# Designing a nanobody against a TfoX N-terminal domain protein

The target was a TfoX N-terminal domain-containing protein from the Terrabacteria group.

Target sequence: MELQALRQHLEEAAEQAAPGVPLSFRAMFGGLAAYAYGQVFASLSDVGLALKLPAQAQAALLEEAGAKRLQYDPGSPPSKQYVVVPEGFLARPEALAPWVKASLEHVAGLPPKARRR

Starting nanobody, numbered sequentially along the chain: QVQLQQSGGGLVQAGGSLRLSCAASGRTFDDYNVGWFRQAPGKEREFVGGINFEFGRITYADSVRGRFTISRDDAKATVYLQMNSLKPEDTAVYYCATNLEIALGFPISDFDIWGQGTQVTVSS

None of these binders was made or assayed, so all structures and binding effects are predictions.

## Design 1: D31R/G56A/F106Y

In the starting binder, the initial reference, Asp31 formed a salt bridge with target Lys113, Gly56 grazed target Tyr72, Asp73 and Ser76, and Phe106 lay against target Phe29. Computed binding stayed level. Arg31 traded the bridge for a place near the like-charged target Lys52, while Ala56 and Tyr106 kept the old contacts. The pose shifted and binder Phe47 reached target Phe29, perhaps compensating.

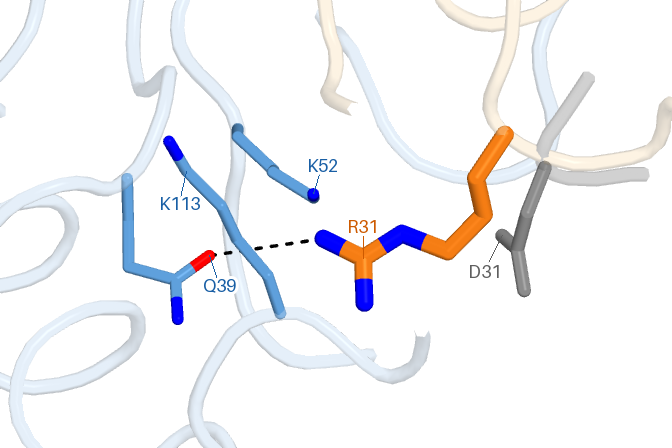
D31R with target Gln39, Lys52 and Lys113; close-ups show old side chains in gray, new ones in orange and target residues in blue. Only one of the repeated predictions is pictured each time, with dashes for its possible hydrogen bonds; the text goes by what most predictions agree on, which may be fewer bonds.

## Design 2: R57K/I102L/A103S

Binder Arg57 hydrogen-bonded to the backbone of target Phe29 and packed against that residue and target Tyr72. Ile102 touched target Lys113, and Ala103 had no stable partner. The predicted effect was neutral. Lys57 kept only Tyr72, Leu102 brushed target Tyr35 and Ser103 stayed free, suggesting that the hydrogen bond was dispensable.

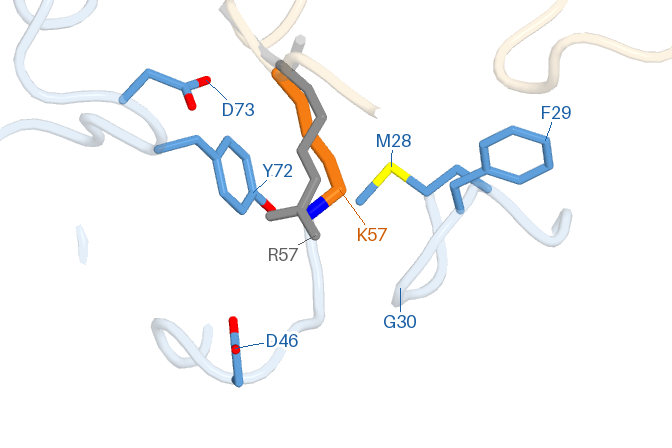
R57K with target Phe29, Tyr72 and nearby residues.

## Design 3: I58V/T59N/I102F

Binder Ile58 met target Asp73 through packing and a backbone hydrogen bond, Thr59 rested on target Phe29, and Ile102 on target Lys113. These substitutions were expected neither to help nor to hurt. Phe102 spread across target Tyr35, Val40 and Lys113, Asn59 retained Phe29, and Val58 almost lost Asp73. Extra packing at one site may have offset looser contact at another.

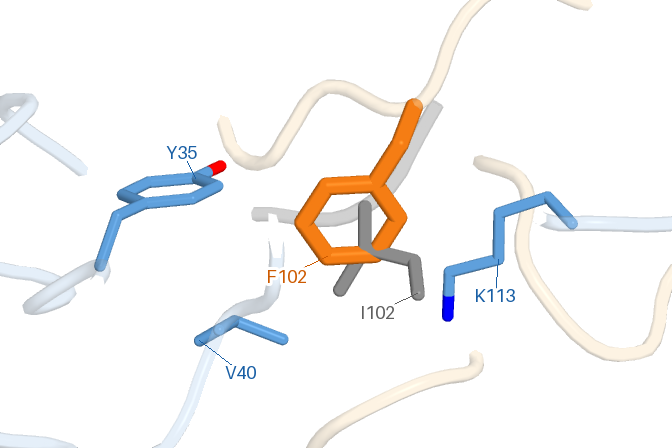
I102F with target Tyr35, Val40 and Lys113.

## Design 4: G56D/A103L/F106L

Binder Gly56 skimmed the target's Tyr72–Ser76 loop, Ala103 was unengaged, and Phe106 touched target Phe29. There was no clear predicted gain or loss. Leu103 reached target Arg26 and Ala33, Leu106 moved to target Ala27, and Asp56 remained peripheral. This patch apparently accepted aliphatic side chains, though the new contacts brought no net benefit.

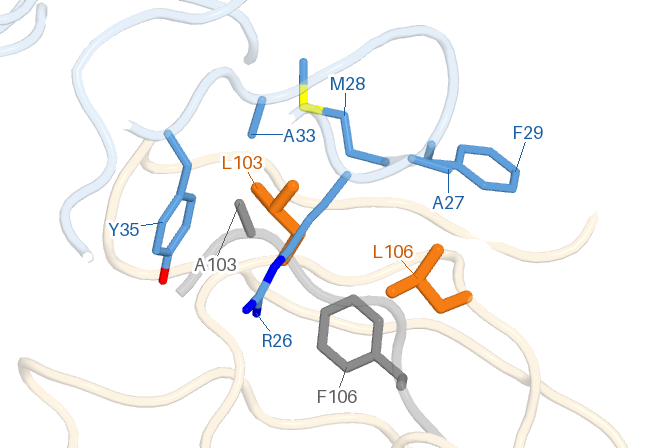
A103L and F106L with target Arg26, Ala27, Phe29, Ala33 and neighbors.

## Design 5: D31G/F55R/I58F

Binder Phe55 sat in a pocket formed by target Met28, Ala33, Val40, Ser43, Leu70, Tyr72 and Tyr82. Asp31 paired with target Lys113, and Ile58 with target Asp73. Computed binding went down sharply, and the binder could not be placed reliably. Burying a charged arginine in a mostly nonpolar pocket was the likeliest cause, although the other substitutions could have contributed.

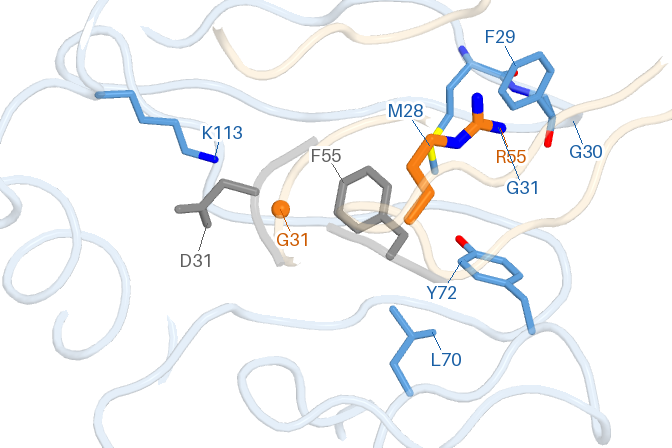
F55R and D31G, overlaid on the reference pose, with target residues including Met28, Leu70, Tyr72 and Lys113.

## Design 6: G56S/L104S/I113F

Binder Gly56 and Leu104 made only glancing contacts, with the target's Tyr72–Ser76 loop and Phe29 respectively, and Ile113 had no steady partner. Predicted binding was essentially unchanged. Ser56 and Ser104 remained marginal, binder Phe113 met target Arg116, and binder Glu101 formed a salt bridge with target Arg26. The replaced residues had probably contributed little in this pose.

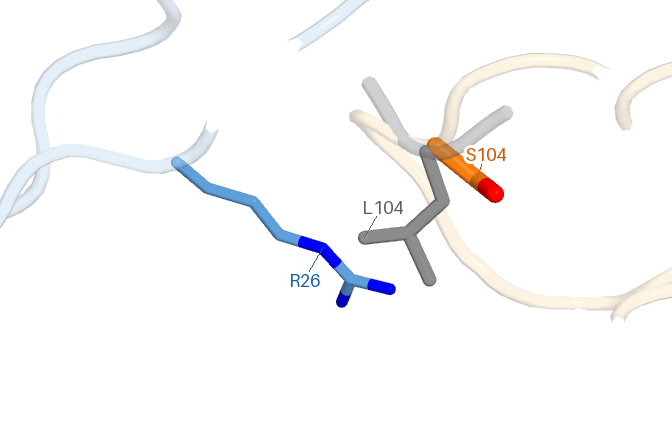
L104S with target Arg26.

## Design 7: R57E/G105K/D112Q

Binder Arg57 engaged target Phe29 and Tyr72, Gly105 grazed Phe29, and Asp112 formed a salt bridge with target Arg116. The combination was predicted to impair binding. No dependable pose emerged, so the reason was uncertain. Reversing the charge at 57, adding one beside an aromatic ring and removing a bridging acid were all plausible costs.

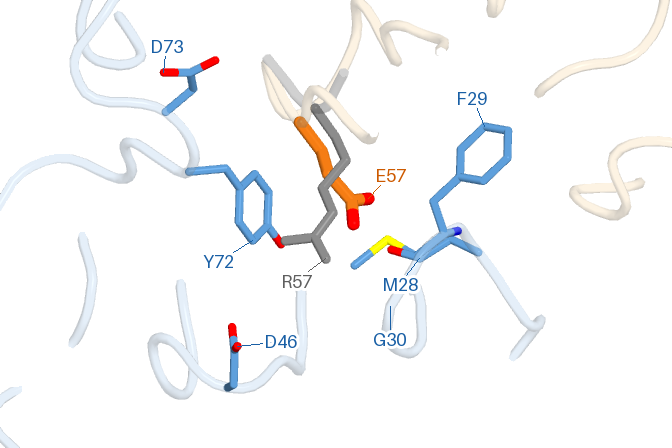
R57E with target Phe29, Asp46, Tyr72, Asp73 and neighbors.

## Design 8: R57K/N99A/G105L

Binder Arg57 held target Phe29 and Tyr72, Asn99 had no lasting contact, and Gly105 only just reached Phe29. The result was a large predicted gain, and this design became the reference.

Leu105 covered target Ala27, Met28 and Phe29, and neighboring Leu104 settled against target Arg26 and Ala27. Lys57 kept the packing without the hydrogen bond, and Ala99 remained unengaged. Binder Tyr32 gained target Arg116, while the Asp31 salt bridge disappeared. Covering nonpolar surface where glycine offered no side chain was the most plausible explanation, but G105L was never tried alone.

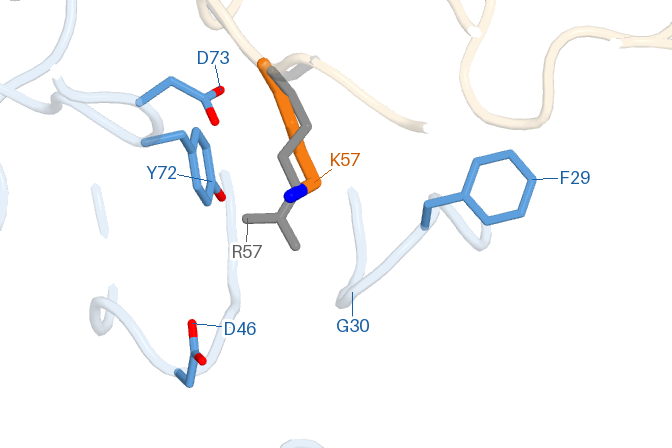
R57K with target Phe29, Tyr72 and surrounding residues.

## Design 9: Y32F/I102L/L105I

In the new reference, Tyr32 touched target Arg116, Ile102 touched target Val40, and Leu105 spanned target Ala27 to Phe29. Computed binding went down. Ile105 lost Phe29, Leu102 barely reached Val40, and Phe32 moved to target Arg115. Binder Thr98 gained a hydrogen bond to Arg115, but Glu101 lost its salt bridge there, and Leu104 left target Arg26. Isoleucine branches closer to the backbone than leucine, which may have spoiled the fit at 105.

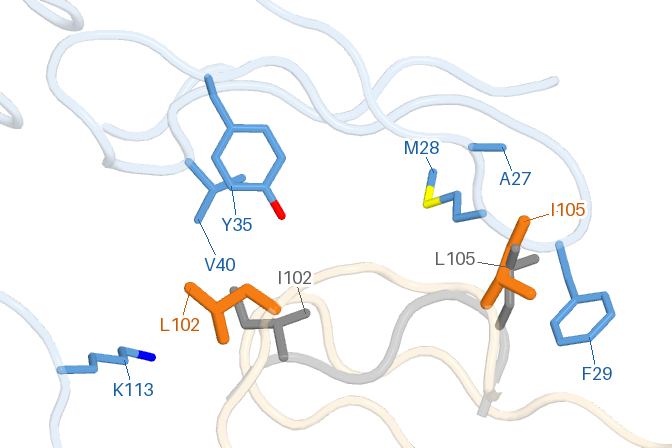
L105I and I102L with target Ala27, Met28, Phe29, Tyr35, Val40 and Lys113.

## Design 10: E54W/I58K/L105M

Binder Glu54 formed a salt bridge with target Lys52, hydrogen-bonded to target Tyr82 and packed against it and target Val40. Ile58 held target Asp73, and Leu105 the Ala27–Phe29 stretch. This set was expected to hurt badly, and it gave no trustworthy pose. Tryptophan is much bulkier than glutamate and cannot form that salt bridge, making E54W a reasonable suspect, though not an isolated one.

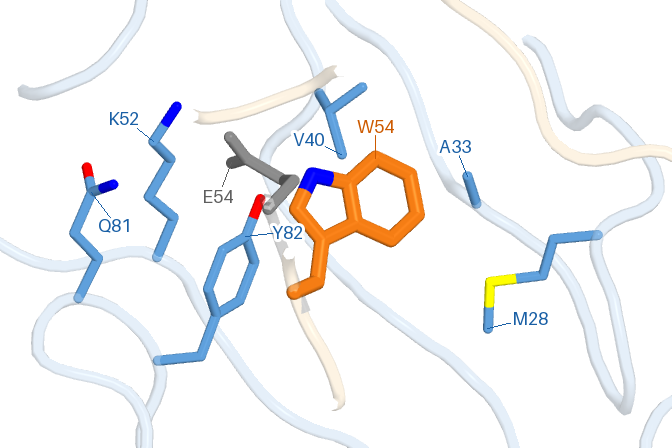
E54W with target Val40, Lys52, Tyr82 and neighbors.

## Design 11: Y32G/I102L/A103S

Binder Tyr32 leaned on target Arg116 and Ile102 on target Val40, while Ala103 had no regular partner. The substitutions were predicted to improve binding and were carried into the reference. Leu102 kept Val40, Gly32 and Ser103 made no stable contacts, and binder Leu100 lost target Arg115. These contacts did not explain the gain. I102L/A103S had been part of the neutral design 2, hinting at a role for Y32G, but the background differed.

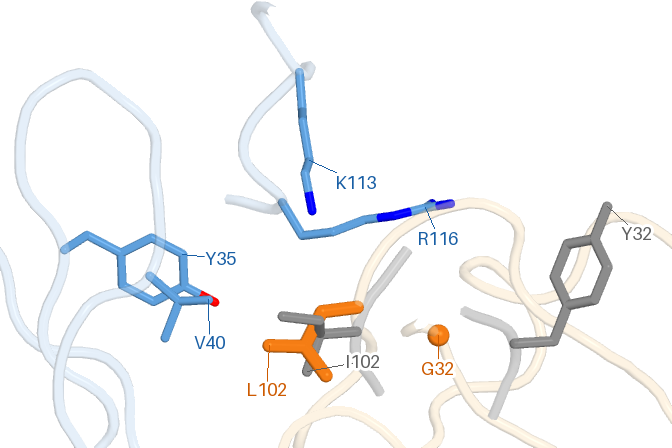
I102L and Y32G with target Tyr35, Val40, Lys113 and Arg116.

## Design 12: L105F/S109N/D110G

Binder Leu105 covered target Ala27 to Phe29, while Ser109 and Asp110 brushed target Arg116. A large predicted loss followed. The pose shifted and none of the new residues held a contact. Binder Phe47 reached target Phe29, but Leu102 left target Val40, and Leu104 left target Met28 and Ala33. The rigid ring may have been too bulky at 105, or the other substitutions may have reshaped CDR3.

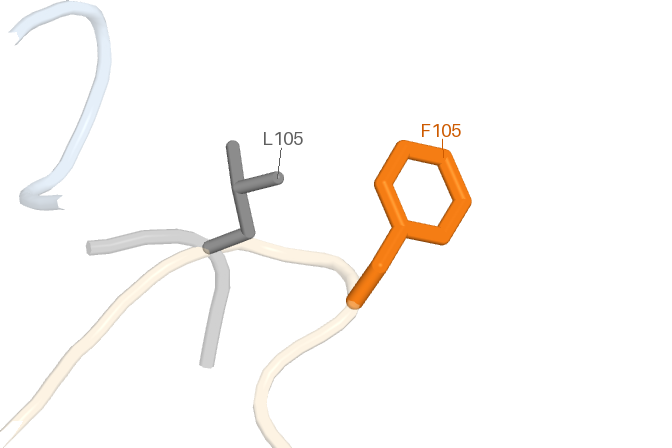
L105F, with the reference binder overlaid on the variant's pose.

## Design 13: F55I/E101M/L104M

Binder Phe55 filled its pocket, which now included target Ala42. Glu101 touched target Ala114, and Leu104 lay on target Arg26, Ala27, Met28 and Ala33. Computed binding fell steeply, leaving no credible pose to inspect. All the new residues were hydrophobic, so that property alone seemed insufficient. Isoleucine probably could not fill the space of the Phe55 ring, and the Leu104 patch may also have suffered.

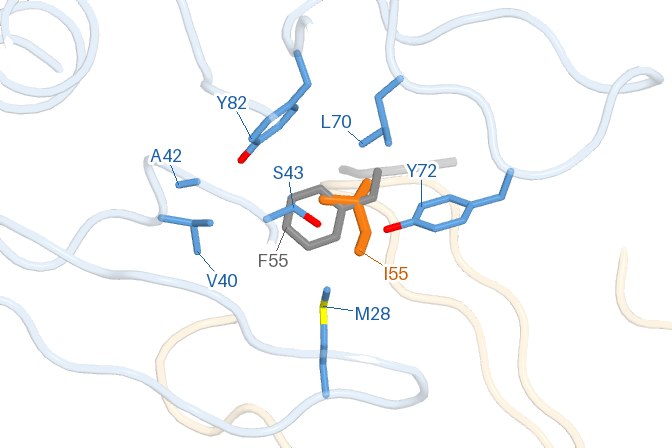
F55I with target Met28, Val40, Ala42, Ser43, Leu70, Tyr72 and Tyr82.

## Design 14: T59I/E101K/P107H

Binder Thr59 touched target Phe29, Glu101 touched target Ala114, and Pro107 made no consistent contact. The trio was predicted to impair binding severely. Ile59 kept Phe29, but Leu105 lost it, and neither Lys101 nor His107 found a partner. The target's basic tail may have repelled the lysine, and removing proline may have loosened the loop that presented Leu105.

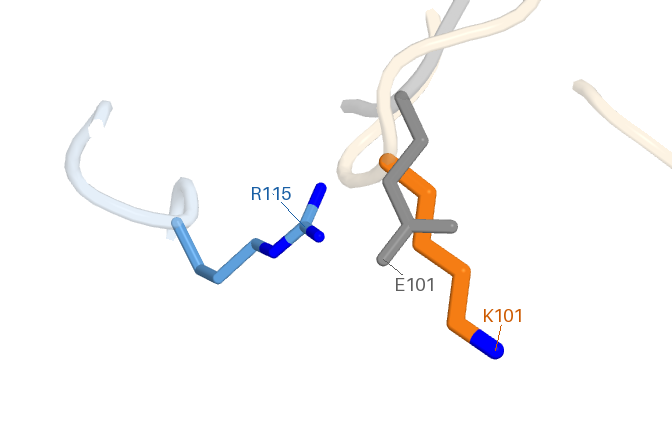
E101K with target Arg115, the reference binder overlaid on the variant's pose.

## Design 15: R27E/D30G/N33S

Binder Arg27, Asp30 and Asn33, all in CDR1, had no steady contact with the target. Computed binding went up, and this design became the reference. The replacements made no steady contacts either, so any benefit was presumably indirect. A change in loop shape, or a more negative binder facing the target's basic tail, could have contributed.

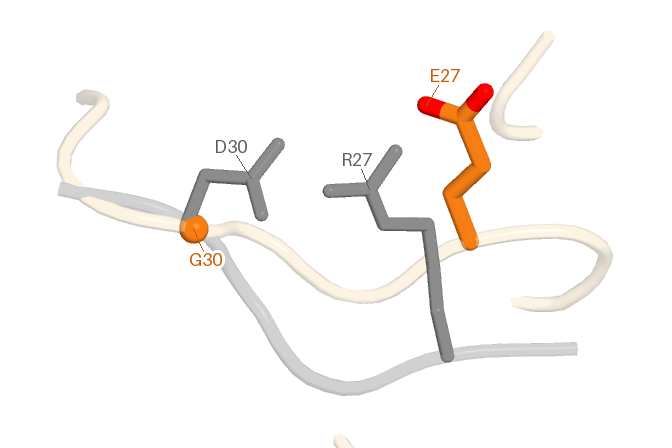
D30G and R27E in the binder, with no target residue near enough to show.

## Design 16: G56S/K57Y/L105N

Binder Gly56 skirted the target's Tyr72–Ser76 loop, Lys57 packed against Tyr72, and Leu105 covered target Ala27 to Phe29. The predicted loss was large. Asn105 hydrogen-bonded to the backbone of Ala27 and Phe29 and still touched Met28 and Phe29, Tyr57 added Phe29, and Ser56 stayed marginal. However, binder Phe55, Arg72 and Leu104 lost target Ala42, Pro77 and Ala27, respectively. Polar groups must shed water to bind, so the new hydrogen bonds may not have repaid the lost nonpolar packing.

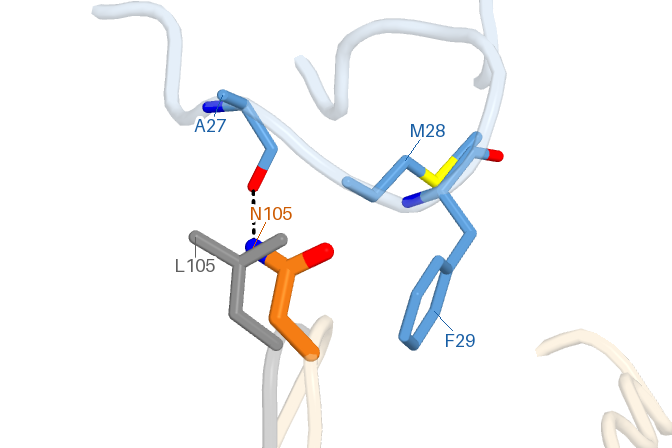
L105N with target Ala27, Met28 and Phe29.

## Design 17: F55L/K57W/L102F

Binder Phe55 occupied its pocket, Lys57 lay on target Tyr72, and Leu102 on target Val40. These substitutions were expected to hurt greatly. Leu55 retained only target Tyr82, and binder Glu54 and Leu104 lost target Val40 and Ala27, respectively. Trp57 added target Phe29 and Phe102 added target Tyr35, but extra aromatic contact outside the pocket apparently could not make up for underfilling it.

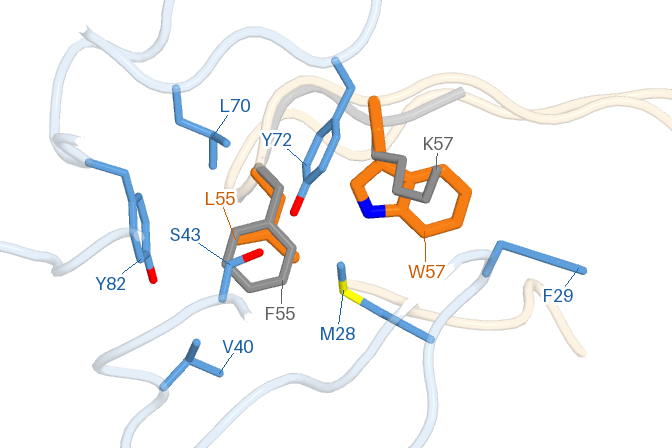
F55L and K57W with target Met28, Phe29, Val40, Tyr72, Tyr82 and neighbors.

## Design 18: G56N/K57R/L105I

Binder Gly56 lightly touched the target's Tyr72–Ser76 loop, Lys57 contacted Tyr72, and Leu105 spanned target Ala27 to Phe29. Computed binding went down. Asn56 and Arg57 hydrogen-bonded to the backbone of target Pro77 and Phe29, respectively, but Ile105 lost Ala27. As in design 9, isoleucine covered less of this stretch than leucine, a possible shared cause.

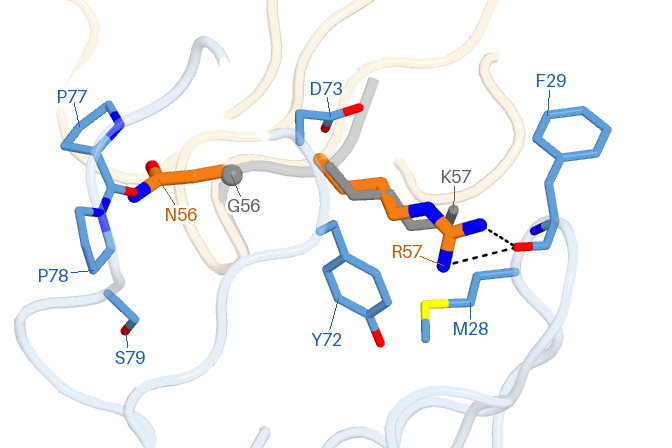
K57R and G56N with target Phe29, Tyr72, Pro77 and nearby residues.

## The final design and what the target favored

Design 15 was the best overall, combining the substitutions from designs 8, 11 and 15. It showed a large predicted gain over the start and a confidently modelled interface.

Final sequence: QVQLQQSGGGLVQAGGSLRLSCAASGETFGDGSVGWFRQAPGKEREFVGGINFEFGKITYADSVRGRFTISRDDAKATVYLQMNSLKPEDTAVYYCATALELSLLFPISDFDIWGQGTQVTVSS

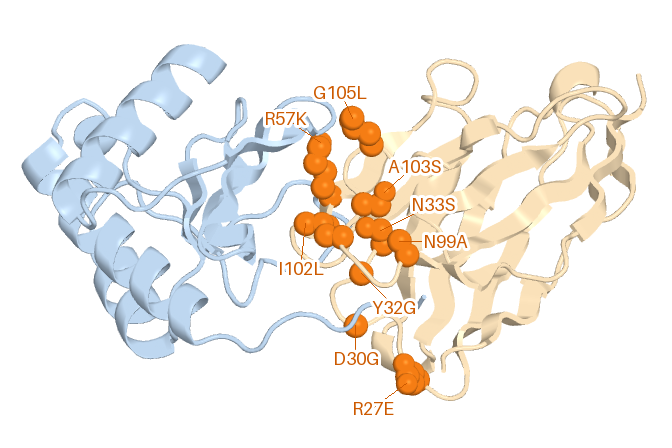
The final complex, with the target in pale blue, the binder in pale orange and side chains that differ from the start as orange spheres.

Because substitutions always came in groups, the preferences at individual positions were inferences. In CDR2, the predictions favored phenylalanine at binder position 55, filling the pocket lined by target Met28, Val40, Leu70, Tyr72 and Tyr82. Beside it, they favored Glu54, an acid able to pair with target Lys52 and Tyr82. In CDR3, they favored Leu105 across target Ala27 to Phe29, supported by Leu104 on target Arg26 to Met28 and Ala33, and by a nonpolar residue at 102 against target Val40.

Around this core, binder Lys57 met target Tyr72, Ile58 met Asp73, Thr59 met Phe29 and framework Arg72 met Pro77. Binder Asp31 and Glu101 faced Lys113 and Arg115 in the target's basic tail, and small residues at binder positions 30, 32 and 33 accompanied predicted gains.

The predictions argued against charged or smaller side chains at 55, bulk in place of Glu54, an acid at 57 and a positive charge at 101. Every replacement of Leu105, even by isoleucine, also came with a predicted loss. They favored closely fitted nonpolar packing over extra hydrogen bonds or larger rings at the rim.